# Tuning a helical minibinder against 3389_t:CDS:1

The starting design is an 84-residue minibinder with two helices, modelled against the Glomeraceae protein 3389_t:CDS:1.

Starting design: EEEEEEEEEEETKQYKKEMKEVEEEEEEEEEEEEEEEEEADDEKTKQKRLIKRLSRRAKINEKILPIAFRYLNVIQKRILRKLQ

Target: MAFLIESSTNEFSLNMGKPQGIYIVENHFFSTSLVPSKMRQKLYYLQSNLNACVFNENVMTILEGEVERMFASLDELERVMHKLDGQMAEVDEINCGDEMIDDELKTIYQNVVRLIKEMEENMDLLEKLIHNCAE

Co-folded model of the target and the binder:
């Protein structure tokens, strides 16, 4: 899935005529709000494929634990993204114009985007392990 | 009031310190992963390395999320102070 491509396209489009910090942050977050649900769908699919694999009991226990860790991380990611979106909307509504608050929110947003990419890469590792097991 | 702002500055410093430590841990683990891939020889060893990599990356991600959430609480306090 190419989640980041959609975010990048929207960012380029909006930089041309608007204040950089507030508008860019809103459009980036809006574009990424569907990401946890898409990642959750993929994780359910991987979990189902994992259960069809023939791994020894110790390996299966480890991988099932990692899948549960991934689900828990997705729940926490949704919490973080929801709170970030609310704060960005609040800053825009009050029009505070505080560069420090804008920069701090942008920094967290960038870290969240990076984390999403890393979580997707980790799902790809799990998919590779499952694929190597497949008959 | 002043105590709250000083506490917020300390929490911001703690956030930056924690994120820097996580980034250094990520760089160190990436170097280890590159060295391990160069030594890959059989399927059992490759499977163990992939599982280890999966676990290490998941642990890093698990550390980042609570750090980010706590920092958003600090930013929320700053936003509320702007309303006053």
């Amino acid at each position: 899935m190419a989640f980041l491509i959609e975010s990048s396209t929207n960012e380029f489009s909006l930089n041309m005529g608007k204040p950089q910090g507030i508008y860019i942050v809103e459009n980036h977050f809006f574009s990424t709000s569907l990401v946890p649900s898409k990642m959750r769908q993929k994780l359910y699919y991987l979990q189902s494929n994992l259960n069809a694999c023939v791994f020894n009991e110790n390996v299966m226990t480890i991988l099932e634990g990692e899948v549960e860790r991934m689900f828990a991380s997705l729940d926490e990611l949704e919490r973080v993204m929801h709170k970030l979106d609310g704060q960005m909307a609040e800053v825009d509504e009050i029009n505070c114009g505080d560069e420090m608050i804008d920069d701090e929110l942008k920094t967290i947003y960038q870290n969240v985007v990076r984390l999403i990419k890393e979580m997707e890469e980790n799902m790809d590792l799990l998919e590779k392990l499952i694929h190597n097991c497949a008959e | 009031e002043e105590e709250e702002e000083e506490e917020e500055e300390e929490e911001t410093k703690q956030y930056k310190k924690e994120m820097k430590e996580v980034e250094e841990e990520e760089e160190e683990e990436e170097e280890e992963e590159e060295e391990e891939e160069e030594e890959a020889d059989d399927e059992k060893t490759k499977q163990k390395r992939l599982i280890k990599r999966l676990s290490r990356r998941a642990k890093i991600n698990e550390k980042i999320l609570p750090i980010a959430f706590r920092y958003l609480n600090v930013i929320q306090k700053r936003i509320l102070r702007k309303l006053q």

The binder's second helix lies along the largely helical target, from target Phe55 at one end to Ile94 and Asp98 at the other. Its leucines and isoleucines fill much of the interface, with polar contacts alongside. From the first helix, binder Tyr15 and Glu26 reach target Asn111 and Arg114.

All structures and binding changes here come from computational prediction, not measurement. Each mutant is made from the running best, initially the starting design.

## 1. Y15K

Binder Tyr15, in the first helix, hydrogen-bonds to target Asn111. When introduced into this binder, Y15K severely impairs predicted binding.

The mutant cannot be placed reliably on the target. A flexible, charged lysine may be a poor substitute for a rigid ring that positions a hydroxyl. The swap is dropped.

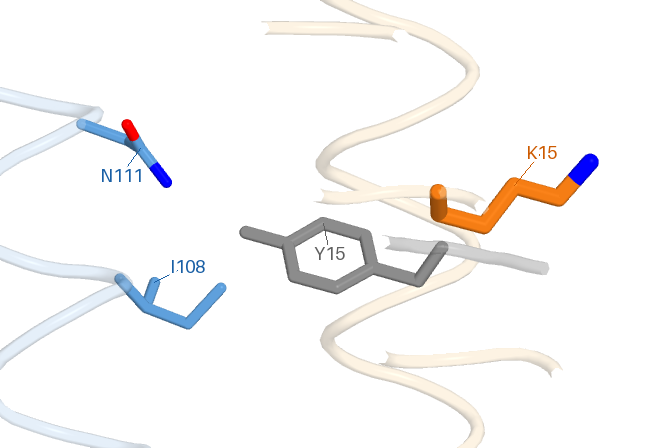
Y15K beside target Ile108 and Asn111, with the old side chain gray, the new one orange and target residues blue. Here and below, any dashes link polar atoms that lie close in one sampled model; the text goes by what most predictions agree on, which may be fewer bonds.

## 2. Q47L

Binder Gln47, early in the second helix, rests against Phe55 in a target loop. The binder is changed by Q47L, and what follows is a predicted loss in binding.

Leucine leaves Phe55 and only grazes target Leu129, while binder Leu54 loses a backbone hydrogen bond to target Asn122. Leucine probably lacks the reach or shape for this patch. Gln47 stays.

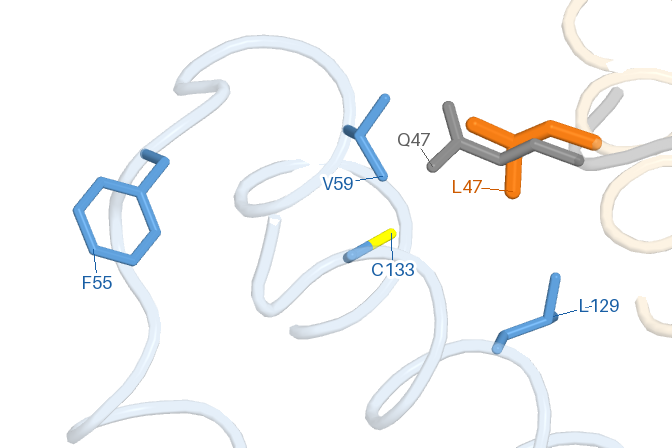
Q47L among target Phe55, Val59, Leu129 and Cys133.

## 3. R57L/R78Y

On the second helix, binder Arg57 forms a salt bridge with target Glu121 and touches Leu125. Binder Arg78 pairs with target Glu104 and leans on Ile101. For R57L/R78Y, the direction of predicted binding is steeply downward.

No dependable bound arrangement emerges. Removing two positive charges that face acidic residues is a plausible cause, though the effects of the two swaps cannot be separated. Neither is kept.

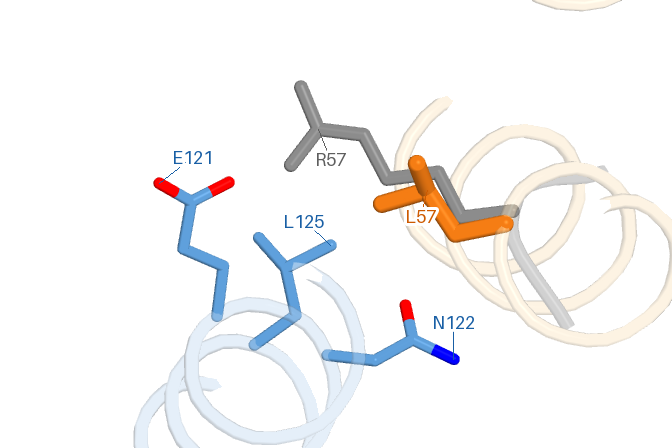
R57L, overlaid on the earlier design's pose, near target Glu121, Asn122 and Leu125.

## 4. E11L/E26D

In the first helix, binder Glu11 has no lasting target contact, while Glu26 pairs with target Arg114 close to the like-charged Glu118. The E11L/E26D mutant shows essentially unchanged predicted binding.

Neither new side chain engages the target steadily. The shorter aspartate gives up both an attraction and a repulsion, which may cancel. The starting design remains the running best.

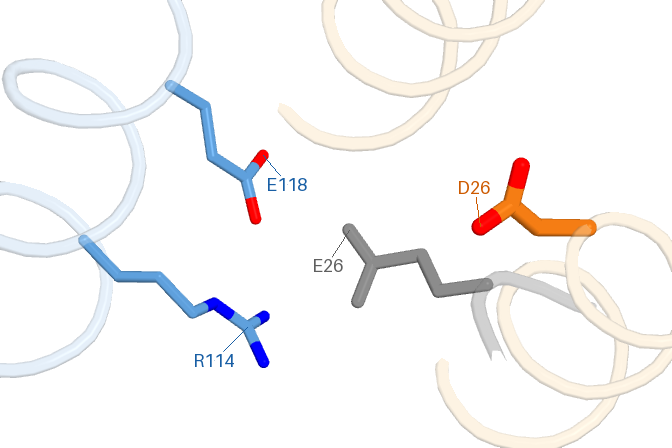
E26D with target Arg114 and Glu118.

## 5. A58R

Binder Ala58, in the second helix, only brushes target Glu66, Arg69 and Asn122. Against the target, the A58R form is predicted to perform better than the running best.

Arginine makes a salt bridge with target Glu66 and lies against Arg69. These contacts appear to outweigh both the nearby positive charge and the loss of binder Glu62's bridge to Arg69. A58R is carried forward.

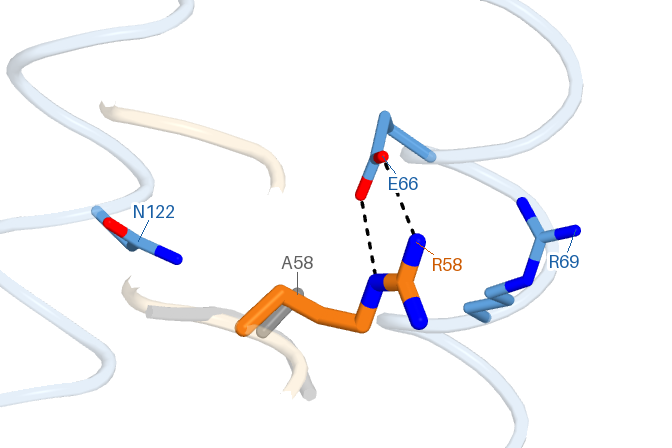
A58R with target Glu66, Arg69 and Asn122.

## 6. N61K/F69Y

Midway along the second helix, binder Asn61 touches target Leu115, and binder Phe69 covers target Val80 and Lys83. With the running best as the baseline, N61K/F69Y keeps predicted affinity about level.

Tyrosine preserves the ring's contacts. Lysine pairs with target Glu118, but binder Arg57 loses its bridge to target Glu121, so one ion pair may simply replace another. Neither swap is retained.

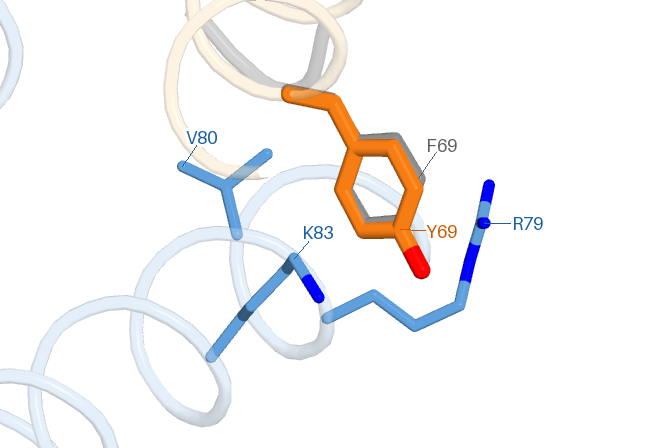
F69Y beside target Arg79, Val80 and Lys83.

## 7. I51F/R53V

In the second helix, binder Ile51 sits against target Val59 and Leu129, and binder Arg53 against target Leu125. Introduced together, I51F/R53V greatly impairs modelled binding.

Phenylalanine trades target Val59 for Ile62 and Leu63, while valine still meets Leu125. Binder Ser55 and Arg57 lose their polar links to target Glu66 and Glu121. The bulkier ring may shift the helix, or valine's modest helix propensity may weaken it. Both swaps are discarded.

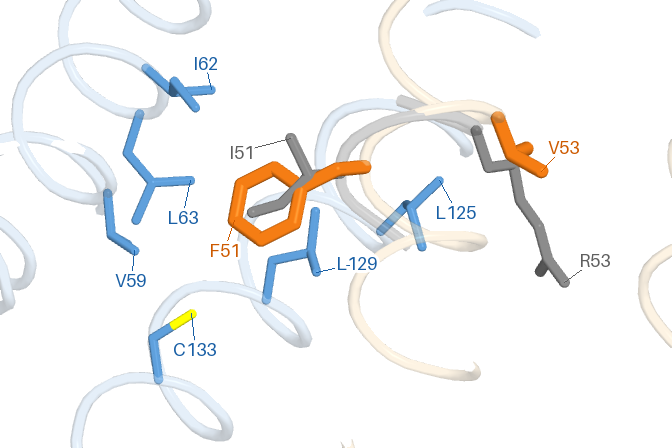
I51F/R53V among target Val59, Ile62, Leu63, Leu125 and Leu129.

## 8. T12A

Binder Thr12, in the first helix, is just within reach of target Glu104. The binder is changed by T12A, with no net effect on predicted binding.

Alanine remains equally peripheral, and binder Tyr15 picks up a contact with target Ile108. The threonine hydroxyl seems to contribute little. The running best is unchanged.

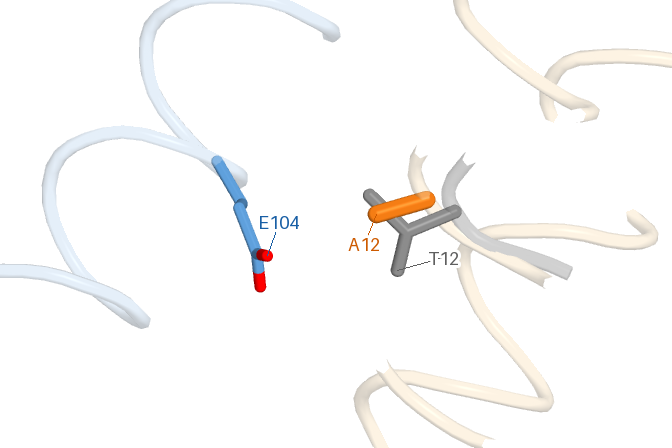
T12A near target Glu104.

## 9. R57Q/I75P

Binder Arg57 pairs with target Glu121 and touches Asn122. Further along the second helix, binder Ile75 nestles against target Glu104, Leu105 and Ile108. With R57Q/I75P, computed binding heads sharply downward.

Glutamine touches target Glu118 and Asn122 without a salt bridge, and proline loses Ile108. Proline lacks the backbone NH that a helix needs, making it the likelier culprit, although it is not tested alone. The pair is dropped.

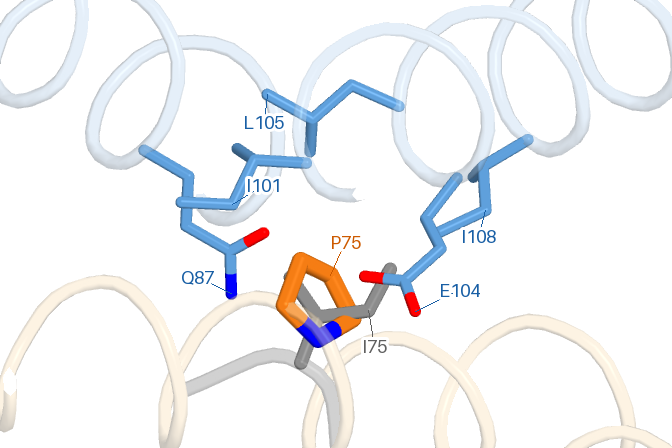
I75P among target Gln87, Ile101, Glu104, Leu105 and Ile108.

## 10. L50R/R58L

On the second helix, binder Leu50 contacts target Lys128 and Leu129, while binder Arg58 bridges to target Glu66 and lies along Arg69. The L50R/R58L mutant shows greatly reduced predicted binding.

Its placement is too uncertain to read contacts from. An arginine near target Lys128 could be repelled, and leucine cannot pair with Glu66, so either swap may contribute. Neither goes forward.

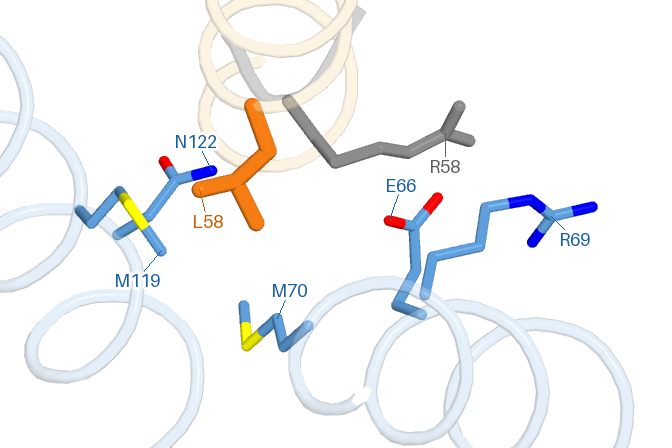
R58L, superimposed on the earlier design's pose, with target Glu66, Arg69, Met70, Met119 and Asn122.

## 11. L72F

Binder Leu72, in the second helix, fits among target Lys83, Leu84, Gln87 and Ile108, with a backbone hydrogen bond to Gln87. The L72F form is predicted to perform worse than the running best.

The ring reaches target Leu105 but loses Lys83 and the backbone bond. Binder Asn73, Arg78 and Ile79 also shed contacts, suggesting that the extra bulk disturbs a snug fit. Leu72 stays.

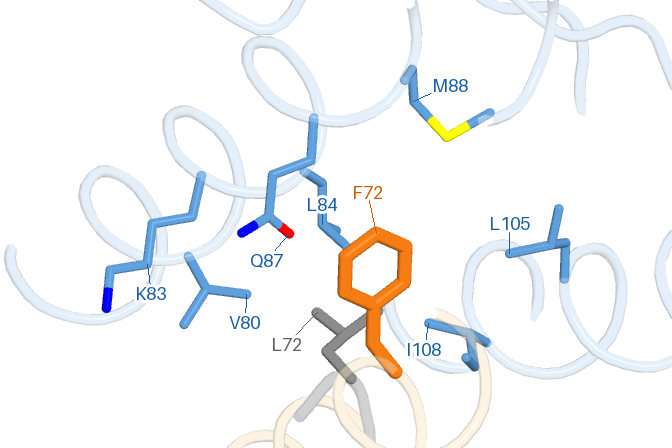
L72F surrounded by target Lys83, Leu84, Gln87, Leu105 and Ile108.

## 12. I64D/L83F

Binder Ile64, midway along the second helix, meets target Leu115, and binder Leu83, at its end, meets target Ile94. Relative to the running best, I64D/L83F lowers predicted affinity.

Both contacts persist. Aspartate pairs with target Arg114 but sits near Glu118, and binder Glu23 loses its own bridge to Arg114. Charge may be costly beside Leu115, though the phenylalanine could also matter. Both swaps are set aside.

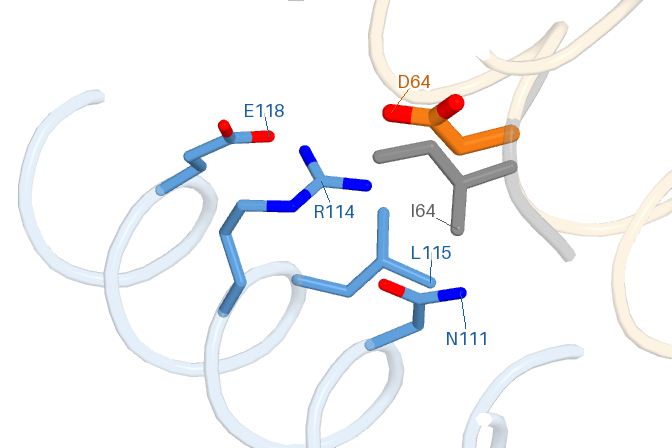
I64D with target Asn111, Arg114, Leu115 and Glu118.

## 13. I75V

Binder Ile75 touches target Glu104, Leu105 and Ile108 from the second helix. When introduced into this binder, I75V has no appreciable effect on predicted binding.

Valine loses Ile108 but holds Glu104 and Leu105. A slightly smaller branched hydrophobe apparently suffices here. The running best keeps isoleucine.

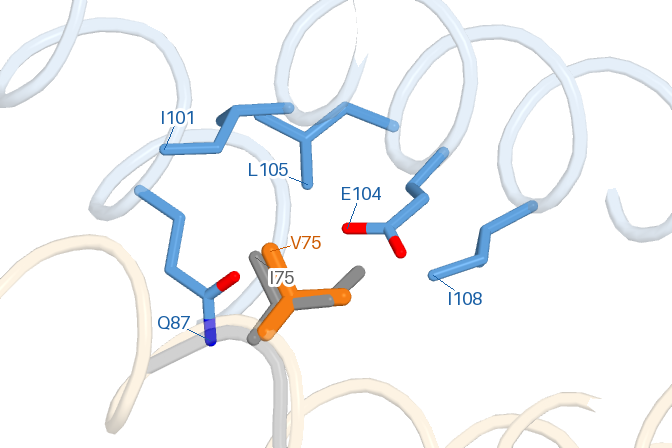
I75V among target Gln87, Ile101, Glu104, Leu105 and Ile108.

## 14. E32Q/Y71Q

Binder Glu32, in the first helix, makes no consistent target contact. Binder Tyr71, in the second, hydrogen-bonds to target Glu104 and rests on it and Ile108. The binder is changed by E32Q/Y71Q, and what follows is enhanced predicted binding.

Binder Gln32 stays out of the interface, and Gln71 keeps only target Ile108. The contacts do not explain the gain, and neither swap can be credited alone. Both join A58R in the running best.

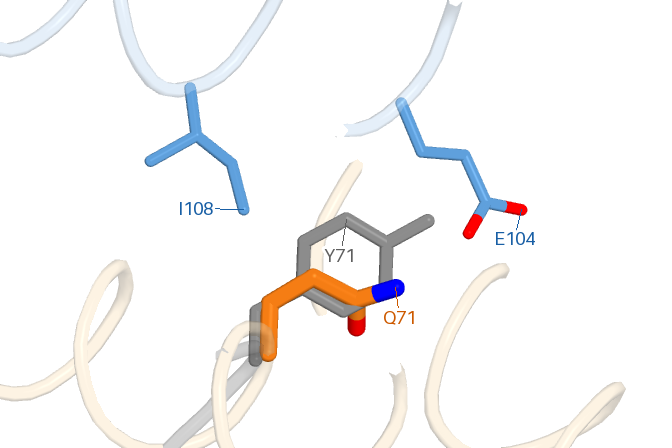
Y71Q beside target Glu104 and Ile108.

## 15. S55Q/I64K

In the second helix, binder Ser55 now only skims target Glu66, while binder Ile64 lies on target Leu115. For S55Q/I64K, the direction of predicted binding is downward.

Glutamine hydrogen-bonds to target Glu66, and lysine pairs with target Glu118 while keeping Leu115. However, binder Glu26 and Arg57 lose their salt bridges. As with aspartate, a charge at binder position 64 may suit less well than a hydrophobe, but a second swap again clouds the inference. Neither is kept.

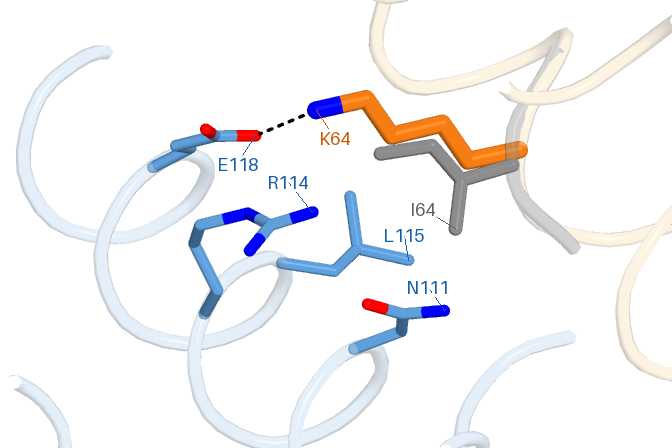
I64K with target Asn111, Arg114, Leu115 and Glu118.

## 16. E23Y/Q47F

Binder Glu23, in the first helix, forms a salt bridge with target Arg114, and binder Gln47, in the second, touches target Phe55. The E23Y/Q47F mutant shows improved predicted binding.

Tyrosine hydrogen-bonds to target Asn111 and lies against it and Arg114. Phenylalanine spans target Phe55, Leu129 and Asn132, and binder Asn61 gains hydrogen bonds to target Glu118 and Asn122. A broad ring may fill the patch that leucine missed at position 47, although the tyrosine could equally drive the gain. Both swaps are carried forward.

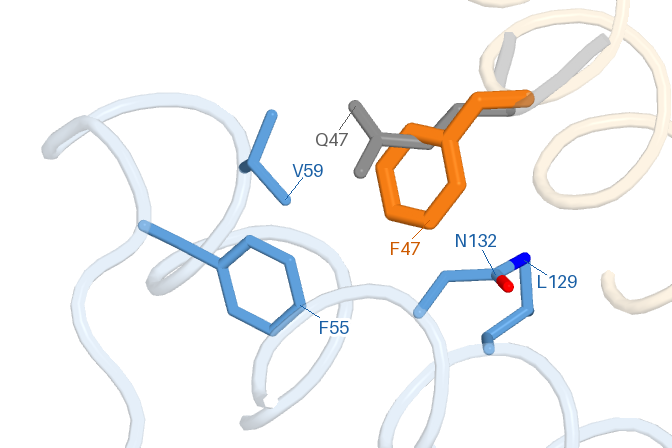
Q47F among target Phe55, Val59, Leu129 and Asn132.

## 17. L65R

Binder Leu65, central in the second helix, contacts target Ser73, Glu76, Leu77, Val80 and Leu115. Against the target, the L65R form is predicted to perform far worse than the running best.

Arginine hydrogen-bonds to Ser73 but lets go of Leu77 and Val80. That bond probably cannot repay the cost of placing a charge in a largely nonpolar site. Leu65 stays.

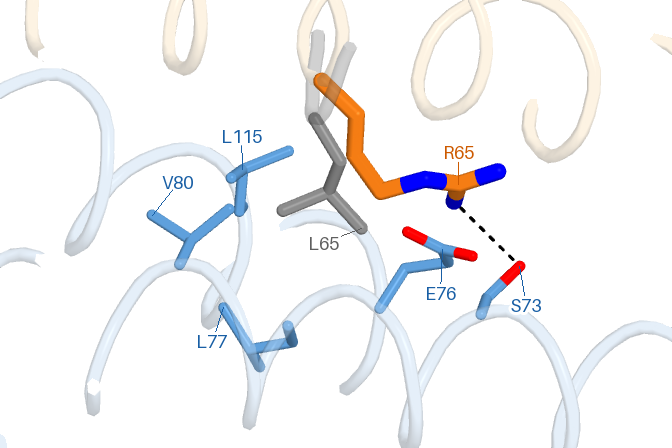
L65R among target Ser73, Glu76, Leu77, Val80 and Leu115.

## The final design

The overall best carries E23Y/E32Q/Q47F/A58R/Y71Q. It is predicted to bind far better than the starting design, and its interface is modelled with confidence.

Final design: EEEEEEEEEEETKQYKKEMKEVYEEEEEEEEQEEEEEEEADDEKTKFKRLIKRLSRRRKINEKILPIAFRQLNVIQKRILRKLQ

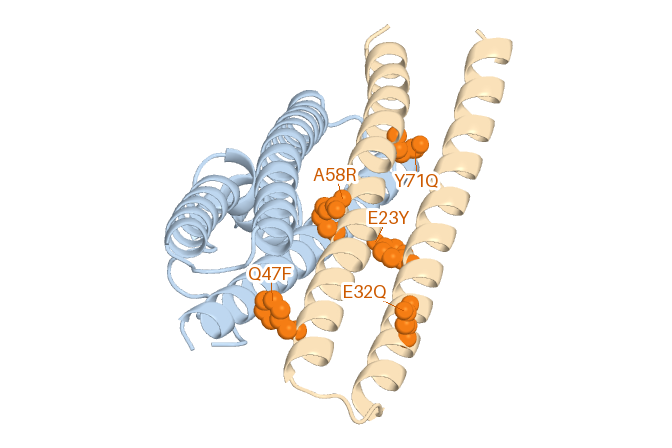
The final complex, with the target pale blue, the binder pale orange and side chains that differ from the start as orange spheres.

## What this target wants from a binder

The predictions favor a long, unbroken helix with a nonpolar stripe, formed here by binder Leu50, Ile51, Leu54, Ile64, Leu65, Phe69, Leu72, Ile75, Ile79 and Leu83. Size matters as well as hydrophobicity: leucine is preferred to phenylalanine at binder position 72, while position 75 accepts isoleucine or valine.

Around that stripe, they favor binder Arg58 facing target Glu66 and binder Tyr15 facing target Asn111. Aromatic rings at binder positions 23 and 47 are favored as a pair, as are glutamines at 32 and 71. Binder Arg78 and Lys82 complement target Glu104 and Asp98 at the far end.

The swaps to avoid, by these predictions, are lysine at binder position 15, leucine at 47, arginine at 65 and phenylalanine at 72. Paired swaps argue less firmly against proline at 75, charge at 50 or 64, I51F with R53V, and removing Arg57 and Arg78 together. A new salt bridge does not by itself promise better predicted binding. The one that accompanies a gain here replaces a lightly engaged alanine and leaves the nonpolar stripe in place.